# Changing a minibinder against a poly A polymerase head domain, residue by residue

The target is a Poly A polymerase head domain-containing protein from Bacteria candidate phyla.

Target sequence: MTIFEKVKKLDLPPGEYVVIGAGILEALGIRNTHDVDIIVAQKLFEKLRESKIYKEEIRWNKIFLIGNQIEIGIKLDWENYSTTIKEAINTATIIDGVPFLNLEETIKFKKAMGREKDFKDIELIEKYLKDSKK

Starting binder sequence: GRPLTEAEARLVLDRYERLMLRFAREIRGTPRGRRFNADQARRIARVLRRNVLPDPTTTAASLRQNLRYVRGEYGMEFSDGELDSAFAGVE

The predicted pose of the binder on its target:
């Protein structure tokens, strides 16, 4: 199942969600990802939580909704990075009808998080961008 | 479990920061130490304090779960026993 099919199967309301993290790397063919990370508007988050479809996990002392290869939160922020769902949606890159946090913002967030996998992803993105200029 | 006081949560987080700083020292000079160092440990600790200390519902169990998740996210290699030591005298 493609990342696009995984997201579309959720039937999320337009304008209320954006795929974040490594999702755009898969959408661009840079690498596959195991889980699809999504941030949603606060009211949608509450609705999804009440549906009881998802398991709840505490990460960074915040609640995330966990499905089969799906992880849903309400915010994308770190010490030196933040955005709102409205800004993320307004500047999203739309690929096959699915909104993704754009690549520039994705790089900023990965630099701020600073996990080993984040730096590996930045290297892959930089190679992709270099190769695309040829 | 019962909610932790702010002082109890702060104590656990201070001890966890010391565990992270110890790990950062242990891997200094290795390939992993290029990606995880004392500055990163301090940033993680600040985020944890920002998120945990204002939350009056935090329990030892919920905080332990959160700290295990963070350990996994950054590949920190201190044991569950070492993590449990951060909770000494708290639960």
């Amino acid at each position: 199942m493609t990342i696009f099919e995984k997201v579309k199967k959720l039937d999320l309301p337009p304008g209320e969600y954006v795929v974040i993290g490594a999702g755009i790397l898969e959408a661009l063919g840079i690498r596959n990802t195991h889980d699809v990370d999504i941030i949603v508007a606060q009211k949608l988050f509450e609705k999804l939580r009440e549906s009881k479809i998802y398991k709840e996990e505490i990460r960074w002392n915040k609640i995330f909704l966990i499905g089969n290869q799906i992880e849903i939160g309400i915010k994308l922020d770190w010490e030196n990075y933040s955005t709102t769902i409205k800004e993320a949606i307004n500047t999203a890159t739309i690929i096959d009808g699915v909104p993704f946090l754009n690549l520039e913002e994705t790089i900023k967030f990965k630099k701020a998080m600073g996990r080993e996998k984040d730096f590996k992803d930045i290297e892959l993105i930089e190679k992709y961008l270099k190769d695309s200029k040829k | 479990g019962r909610p932790l006081t702010e002082a109890e949560a702060r104590l656990v987080l201070d001890r966890y920061e010391r565990l992270m700083l110890r790990f950062a020292r242990e891997i200094r000079g290795t390939p992993r130490g290029r990606r995880f160092n004392a500055d990163q440990a301090r940033r993680i600790a600040r985020v944890l304090r920002r998120n945990v200390l204002p939350d009056p519902t935090t329990t030892a169990a919920s905080l332990r779960q959160n700290l295990r998740y963070v350990r996994g996210e950054y590949g920190m290699e201190f044991s569950d026993g070492e993590l449990d030591s951060a909770f000494a005298g708290v639960e």

All structures and effects on binding described here come from computation, not measurement.

1. The first mutant, V70L in the binder's fourth helix, is computed to be unfavorable relative to the starting design. Val70 rests against Trp60, a loop residue of the target, and leucine does the same. The contacts don't explain the loss, though the longer side chain may fit less comfortably. The starting design remains the incumbent, the best so far and the base for the next change.

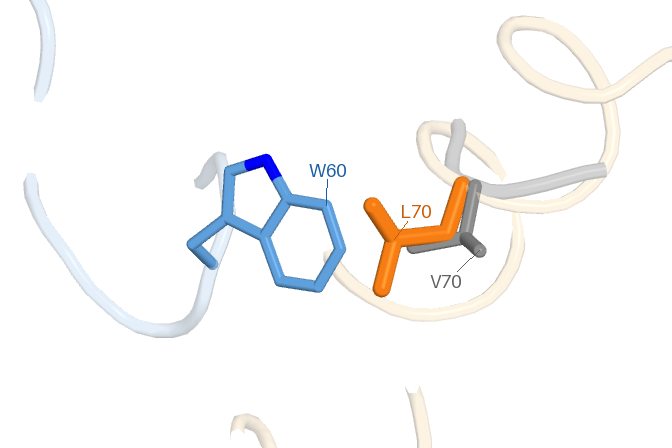
V70L beside target Trp60, with the old side chain in gray, the new one in orange and the target in blue. Throughout, dashed lines are the polar contacts of just the one model drawn; the description keeps to bonds found in a majority of the models.

2. For N66L, in the same helix, the predicted effect is strongly negative. Asn66 lies against target Trp60 and hydrogen-bonds to the backbone of Trp60 and Asn61, whereas leucine only grazes them. Binder Asn51 and Val52 also lose contacts with this loop. Leucine's side chain cannot form hydrogen bonds, which probably makes it a poor partner for exposed backbone.

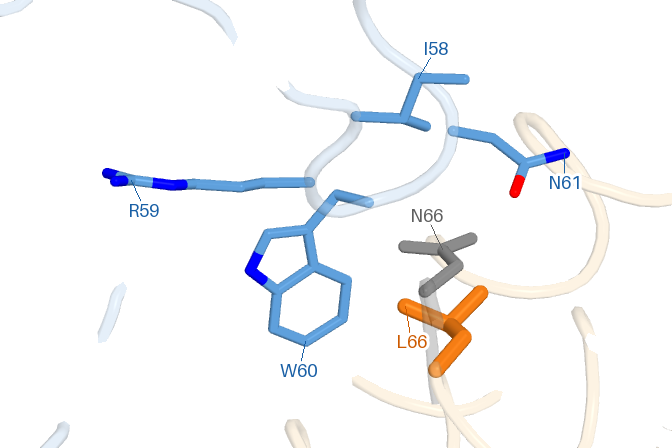
N66L with target Ile58, Arg59, Trp60 and Asn61.

3. Q40R, in the binder's third helix, is computed to be favorable and gives a new incumbent. Gln40 hydrogen-bonds to the backbone of target Met113. Arginine keeps that bond, adds one to the backbone of Ala112 and leans on Gly114, just past the end of a target helix. Binder Arg43 and Ile44 also gain contact with target Trp78, and Arg43 forms a salt bridge with Glu79. The gain may come from a better fit across this whole patch.

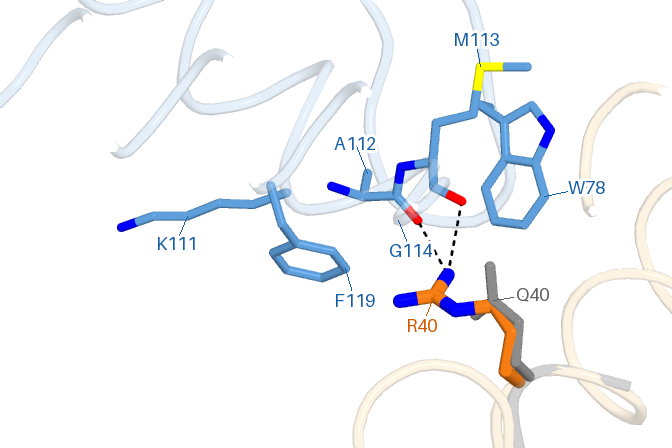
Q40R among target residues including Ala112, Met113 and Gly114.

4. R50A, further along the third helix, has an essentially neutral predicted effect. In the incumbent, Arg50 hydrogen-bonds to the backbone of target Glu79, while alanine makes no lasting contact with the target. That bond appears to be worth little, but with nothing gained, Arg50 stays.

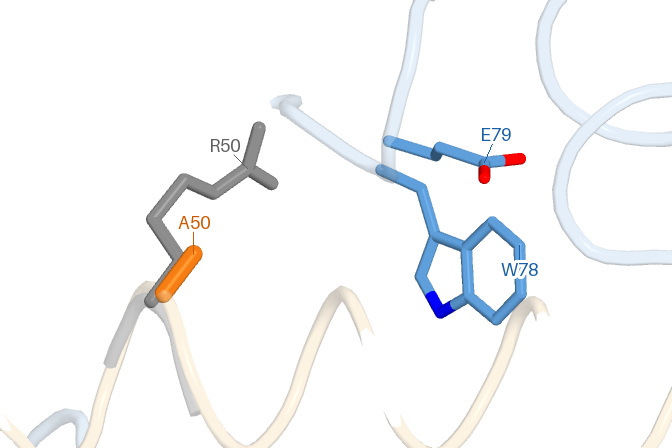
R50A with target Trp78 and Glu79.

5. The N66W mutant is computed to be highly unfavorable. Tryptophan still touches target Trp60 but gives up asparagine's hydrogen bonds to the loop backbone, along with its contacts with Ile58 and Asn61. Some new interactions appear elsewhere, yet binder Ile44 loses its hold on target Trp60 and Trp78. This suggests that the large ring shifts how the binder sits.

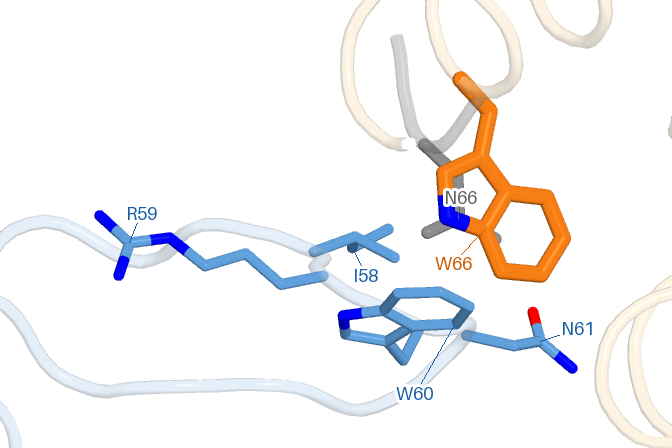
N66W next to target residues Ile58 through Asn61.

6. With R46Y, in the third helix, the predicted effect is negative. Arg46 forms a salt bridge with target Glu79, and tyrosine can lie against that glutamate but offers it no opposite charge. Binder Arg43 loses contact with target Trp78, while Arg50 picks up a salt bridge to target Asp77. The new charge pair apparently does not make up for what is lost, and Arg46 is retained.

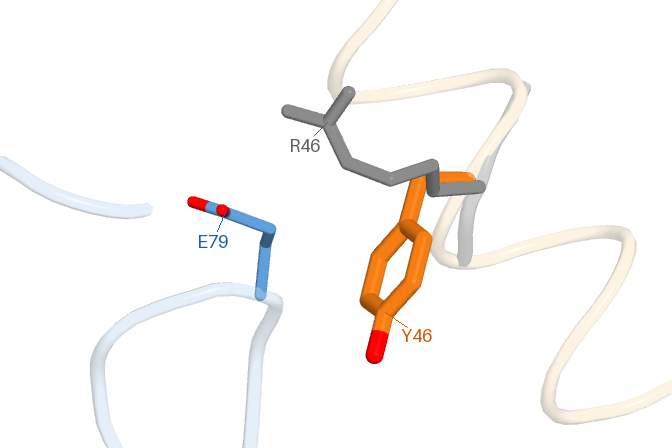
R46Y beside target Glu79.

7. The predicted effect of R35Y, in the binder's second helix, is positive. Arg35 touches target Phe119 and forms a salt bridge with Glu123. Tyrosine gives up the bridge and settles against both Glu116 and Phe119, while binder Arg50 gains side contact with target Glu79. An aromatic ring may cover this helical surface better than a flexible, charged chain does. Tyr35 joins Arg40 in the incumbent.

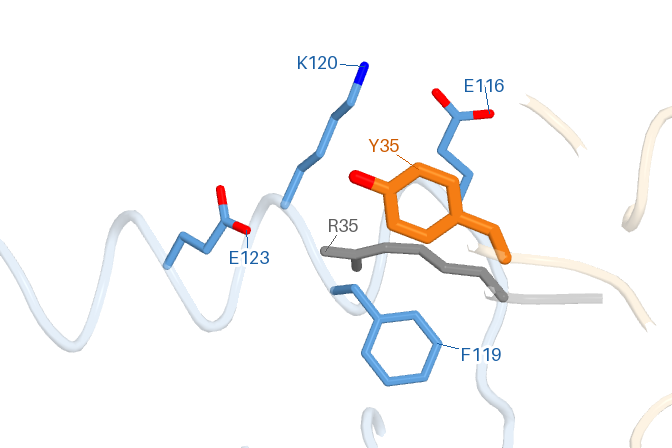
R35Y with target Glu116, Phe119, Lys120 and Glu123.

8. R46G is computed to be unfavorable. With no side chain, glycine hardly reaches target Glu79, and the salt bridge disappears. Binder Arg43 and Arg50 lose their polar bonds to the same glutamate, and Ile44 parts from target Trp78. As with tyrosine, the missing charge is a likely cause, and glycine may also loosen the helix that holds these residues.

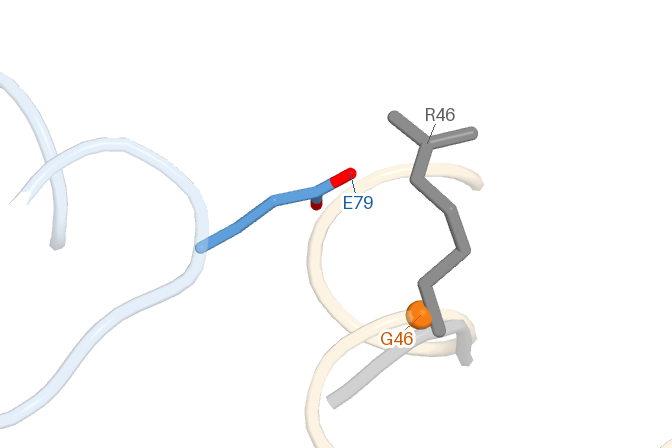
R46G beside target Glu79.

9. For N66K, the predicted effect is large and negative. Lysine makes only faint contact with target Trp60 and Asn61, where asparagine bonds to their backbone. Further away, binder Arg40 loses its hydrogen bond to target Met113, and Ile44 comes away from Trp60 and Trp78. Lysine can donate hydrogen bonds, so polarity alone seems insufficient here, and its chain is probably too long for the space.

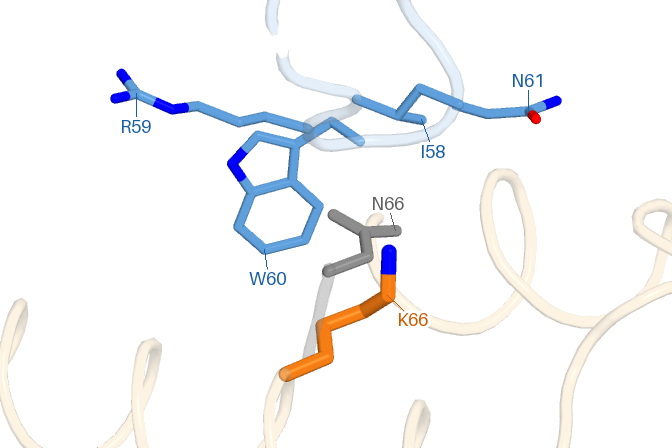
N66K with target Ile58, Arg59, Trp60 and Asn61.

10. Y35F is computed to be about neutral, so the incumbent keeps Tyr35. Phenylalanine sits against target Glu116 and Phe119 just as tyrosine does. Because the change removes only the hydroxyl group, the ring looks like the useful part of this side chain.

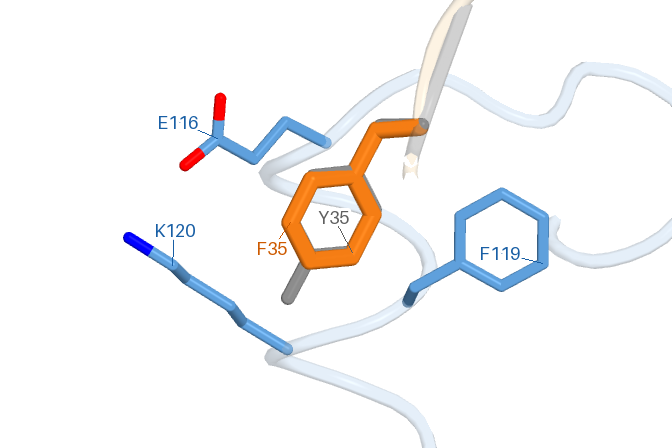
Y35F alongside target Glu116, Phe119 and Lys120.

11. The N66S mutant is computed to be favorable and becomes the incumbent. Serine drops asparagine's hydrogen bond to the backbone of target Trp60, but it still touches that residue and still bonds to the backbone of Asn61. Nearby, binder Thr58 replaces Asp55 as a hydrogen-bond partner of Asn61, and binder Asn51 gains contact with target Lys62. Set beside leucine, tryptophan and lysine, this suggests that the site suits a small polar residue, with serine perhaps letting its neighbors settle more closely around the loop.

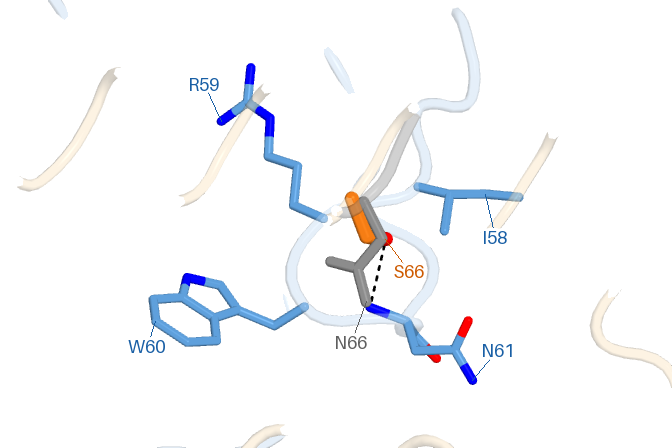
N66S next to target residues Ile58 through Asn61.

12. R40K makes little predicted difference, and Arg40 stays. Lysine reproduces arginine's hydrogen bonds to the backbone of target Ala112 and Met113, as well as its contact with Gly114. Binder Asn51 no longer touches target Lys62, at no evident cost. Arginine's guanidinium group therefore seems unnecessary here.

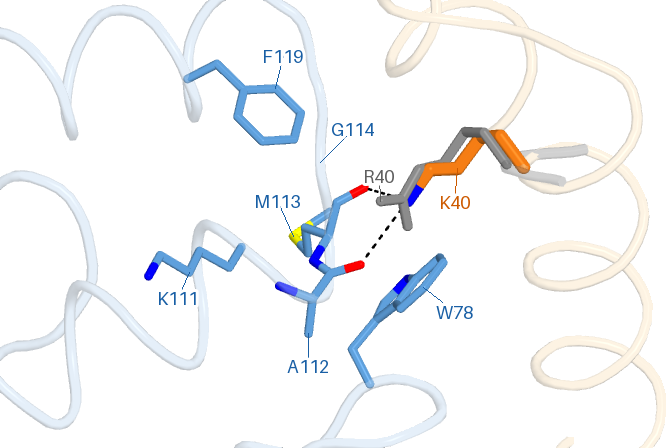
R40K among target residues including Ala112, Met113 and Gly114.

13. The charge reversal R50E is computed to be roughly neutral and is not carried forward. Arg50 touches target Glu79 and bonds to its backbone, whereas glutamate finds no stable partner. Together with the alanine mutant, this marks binder position 50 as tolerant, even though it lies near an acidic part of the target.

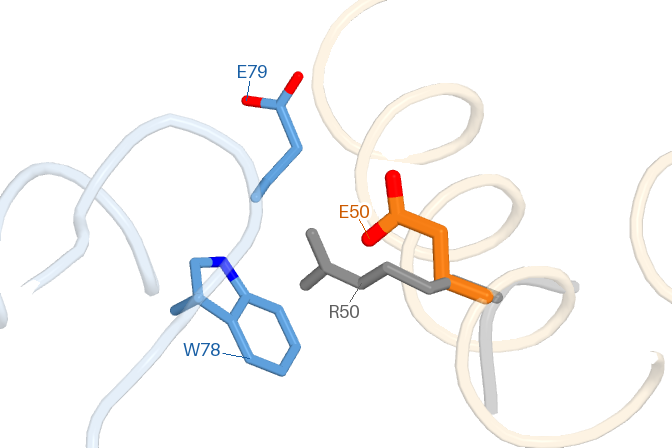
R50E with target Trp78 and Glu79.

14. With R40M, the predicted effect is close to neutral, leaving the incumbent in place. Methionine keeps the contact with target Gly114 but makes none of arginine's backbone hydrogen bonds, and binder Arg43 and Arg50 lose their polar bonds to target Glu79. Arginine, lysine and methionine all reach Gly114, which the original glutamine does not. That shared contact may matter more than charge or hydrogen bonding at position 40.

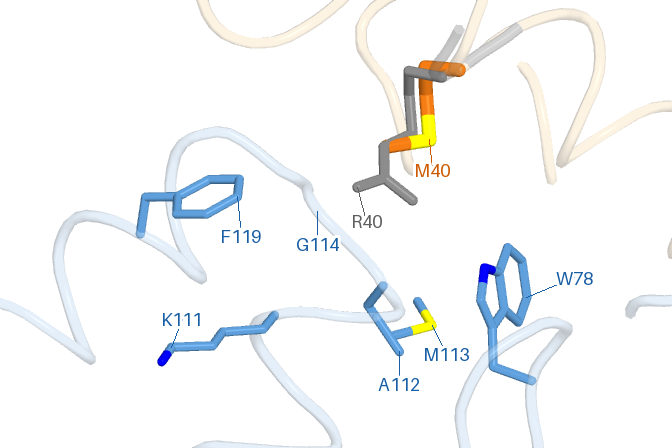
R40M with nearby target residues, including Ala112, Met113 and Gly114.

15. Y69W, in the fourth helix, is computed to be neither favorable nor unfavorable. Tyr69 lies against target Arg59 and Trp60, while tryptophan engages only Arg59. The larger ring may compensate for the lost contact, though the contacts alone don't settle this. Tyr69 is retained.

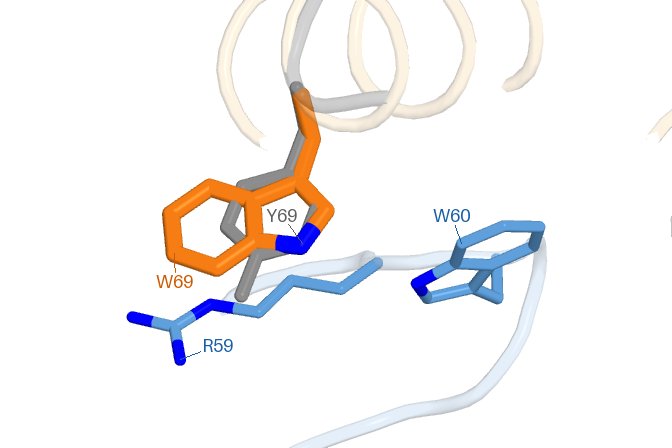
Y69W beside target Arg59 and Trp60.

16. T58E, in the loop between the binder's third and fourth helices, has a negative predicted effect. Thr58 hydrogen-bonds to target Asn61, which glutamate merely brushes, and binder Asn51 loses contact with target Lys62. A short side chain with a hydroxyl probably meets Asn61 better than a longer, charged one, and Thr58 stays.

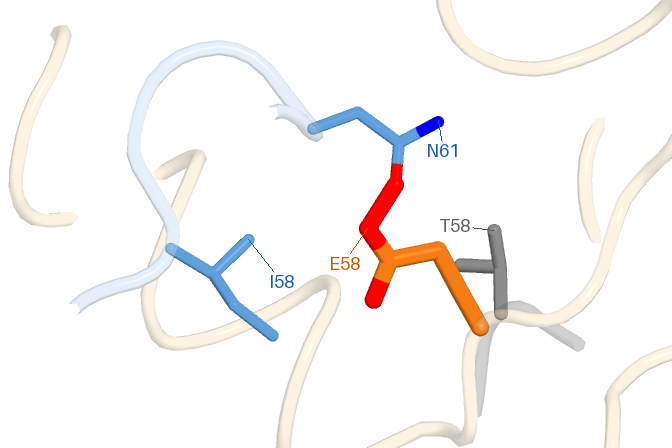
T58E on the binder, with target Ile58 and Asn61.

The best design overall carries R35Y, Q40R and N66S. Its predicted binding is far better than that of the starting design, and its interface is modelled with confidence.

Final binder sequence: GRPLTEAEARLVLDRYERLMLRFAREIRGTPRGRYFNADRARRIARVLRRNVLPDPTTTAASLRQSLRYVRGEYGMEFSDGELDSAFAGVE

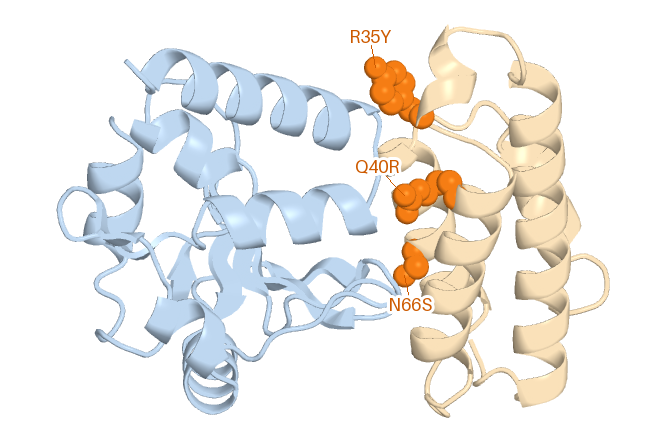
The whole final complex, with the target in pale blue, the binder in pale orange and the side chains that differ from the start as orange spheres.

In these predictions, the interface centers on the target loop holding Trp60 and Asn61. Binder Ile44, Val47, Leu48, Tyr69, Val70 and Tyr74 surround the tryptophan with hydrophobic and aromatic surface, while Asn51, Thr58 and Ser66 hydrogen-bond to the loop. Position 66 is the most sensitive one tested and favors a small polar side chain, with serine ahead of asparagine.

Around that center, the predictions favor arginine at binder position 46 to pair with target Glu79, and tyrosine or phenylalanine at 35 to cover Glu116 and Phe119. At 40 they favor a long side chain that reaches target Gly114, whether arginine, lysine or methionine. Binder Glu73 also pairs with target Arg115, though no mutant tests its value. Position 50 accepts alanine or glutamate, and 69 accepts tryptophan.

Above all, the predictions argue against leucine, lysine or tryptophan at binder position 66. They also disfavor giving up the salt bridge at 46, enlarging Val70 to leucine and replacing Thr58 with glutamate.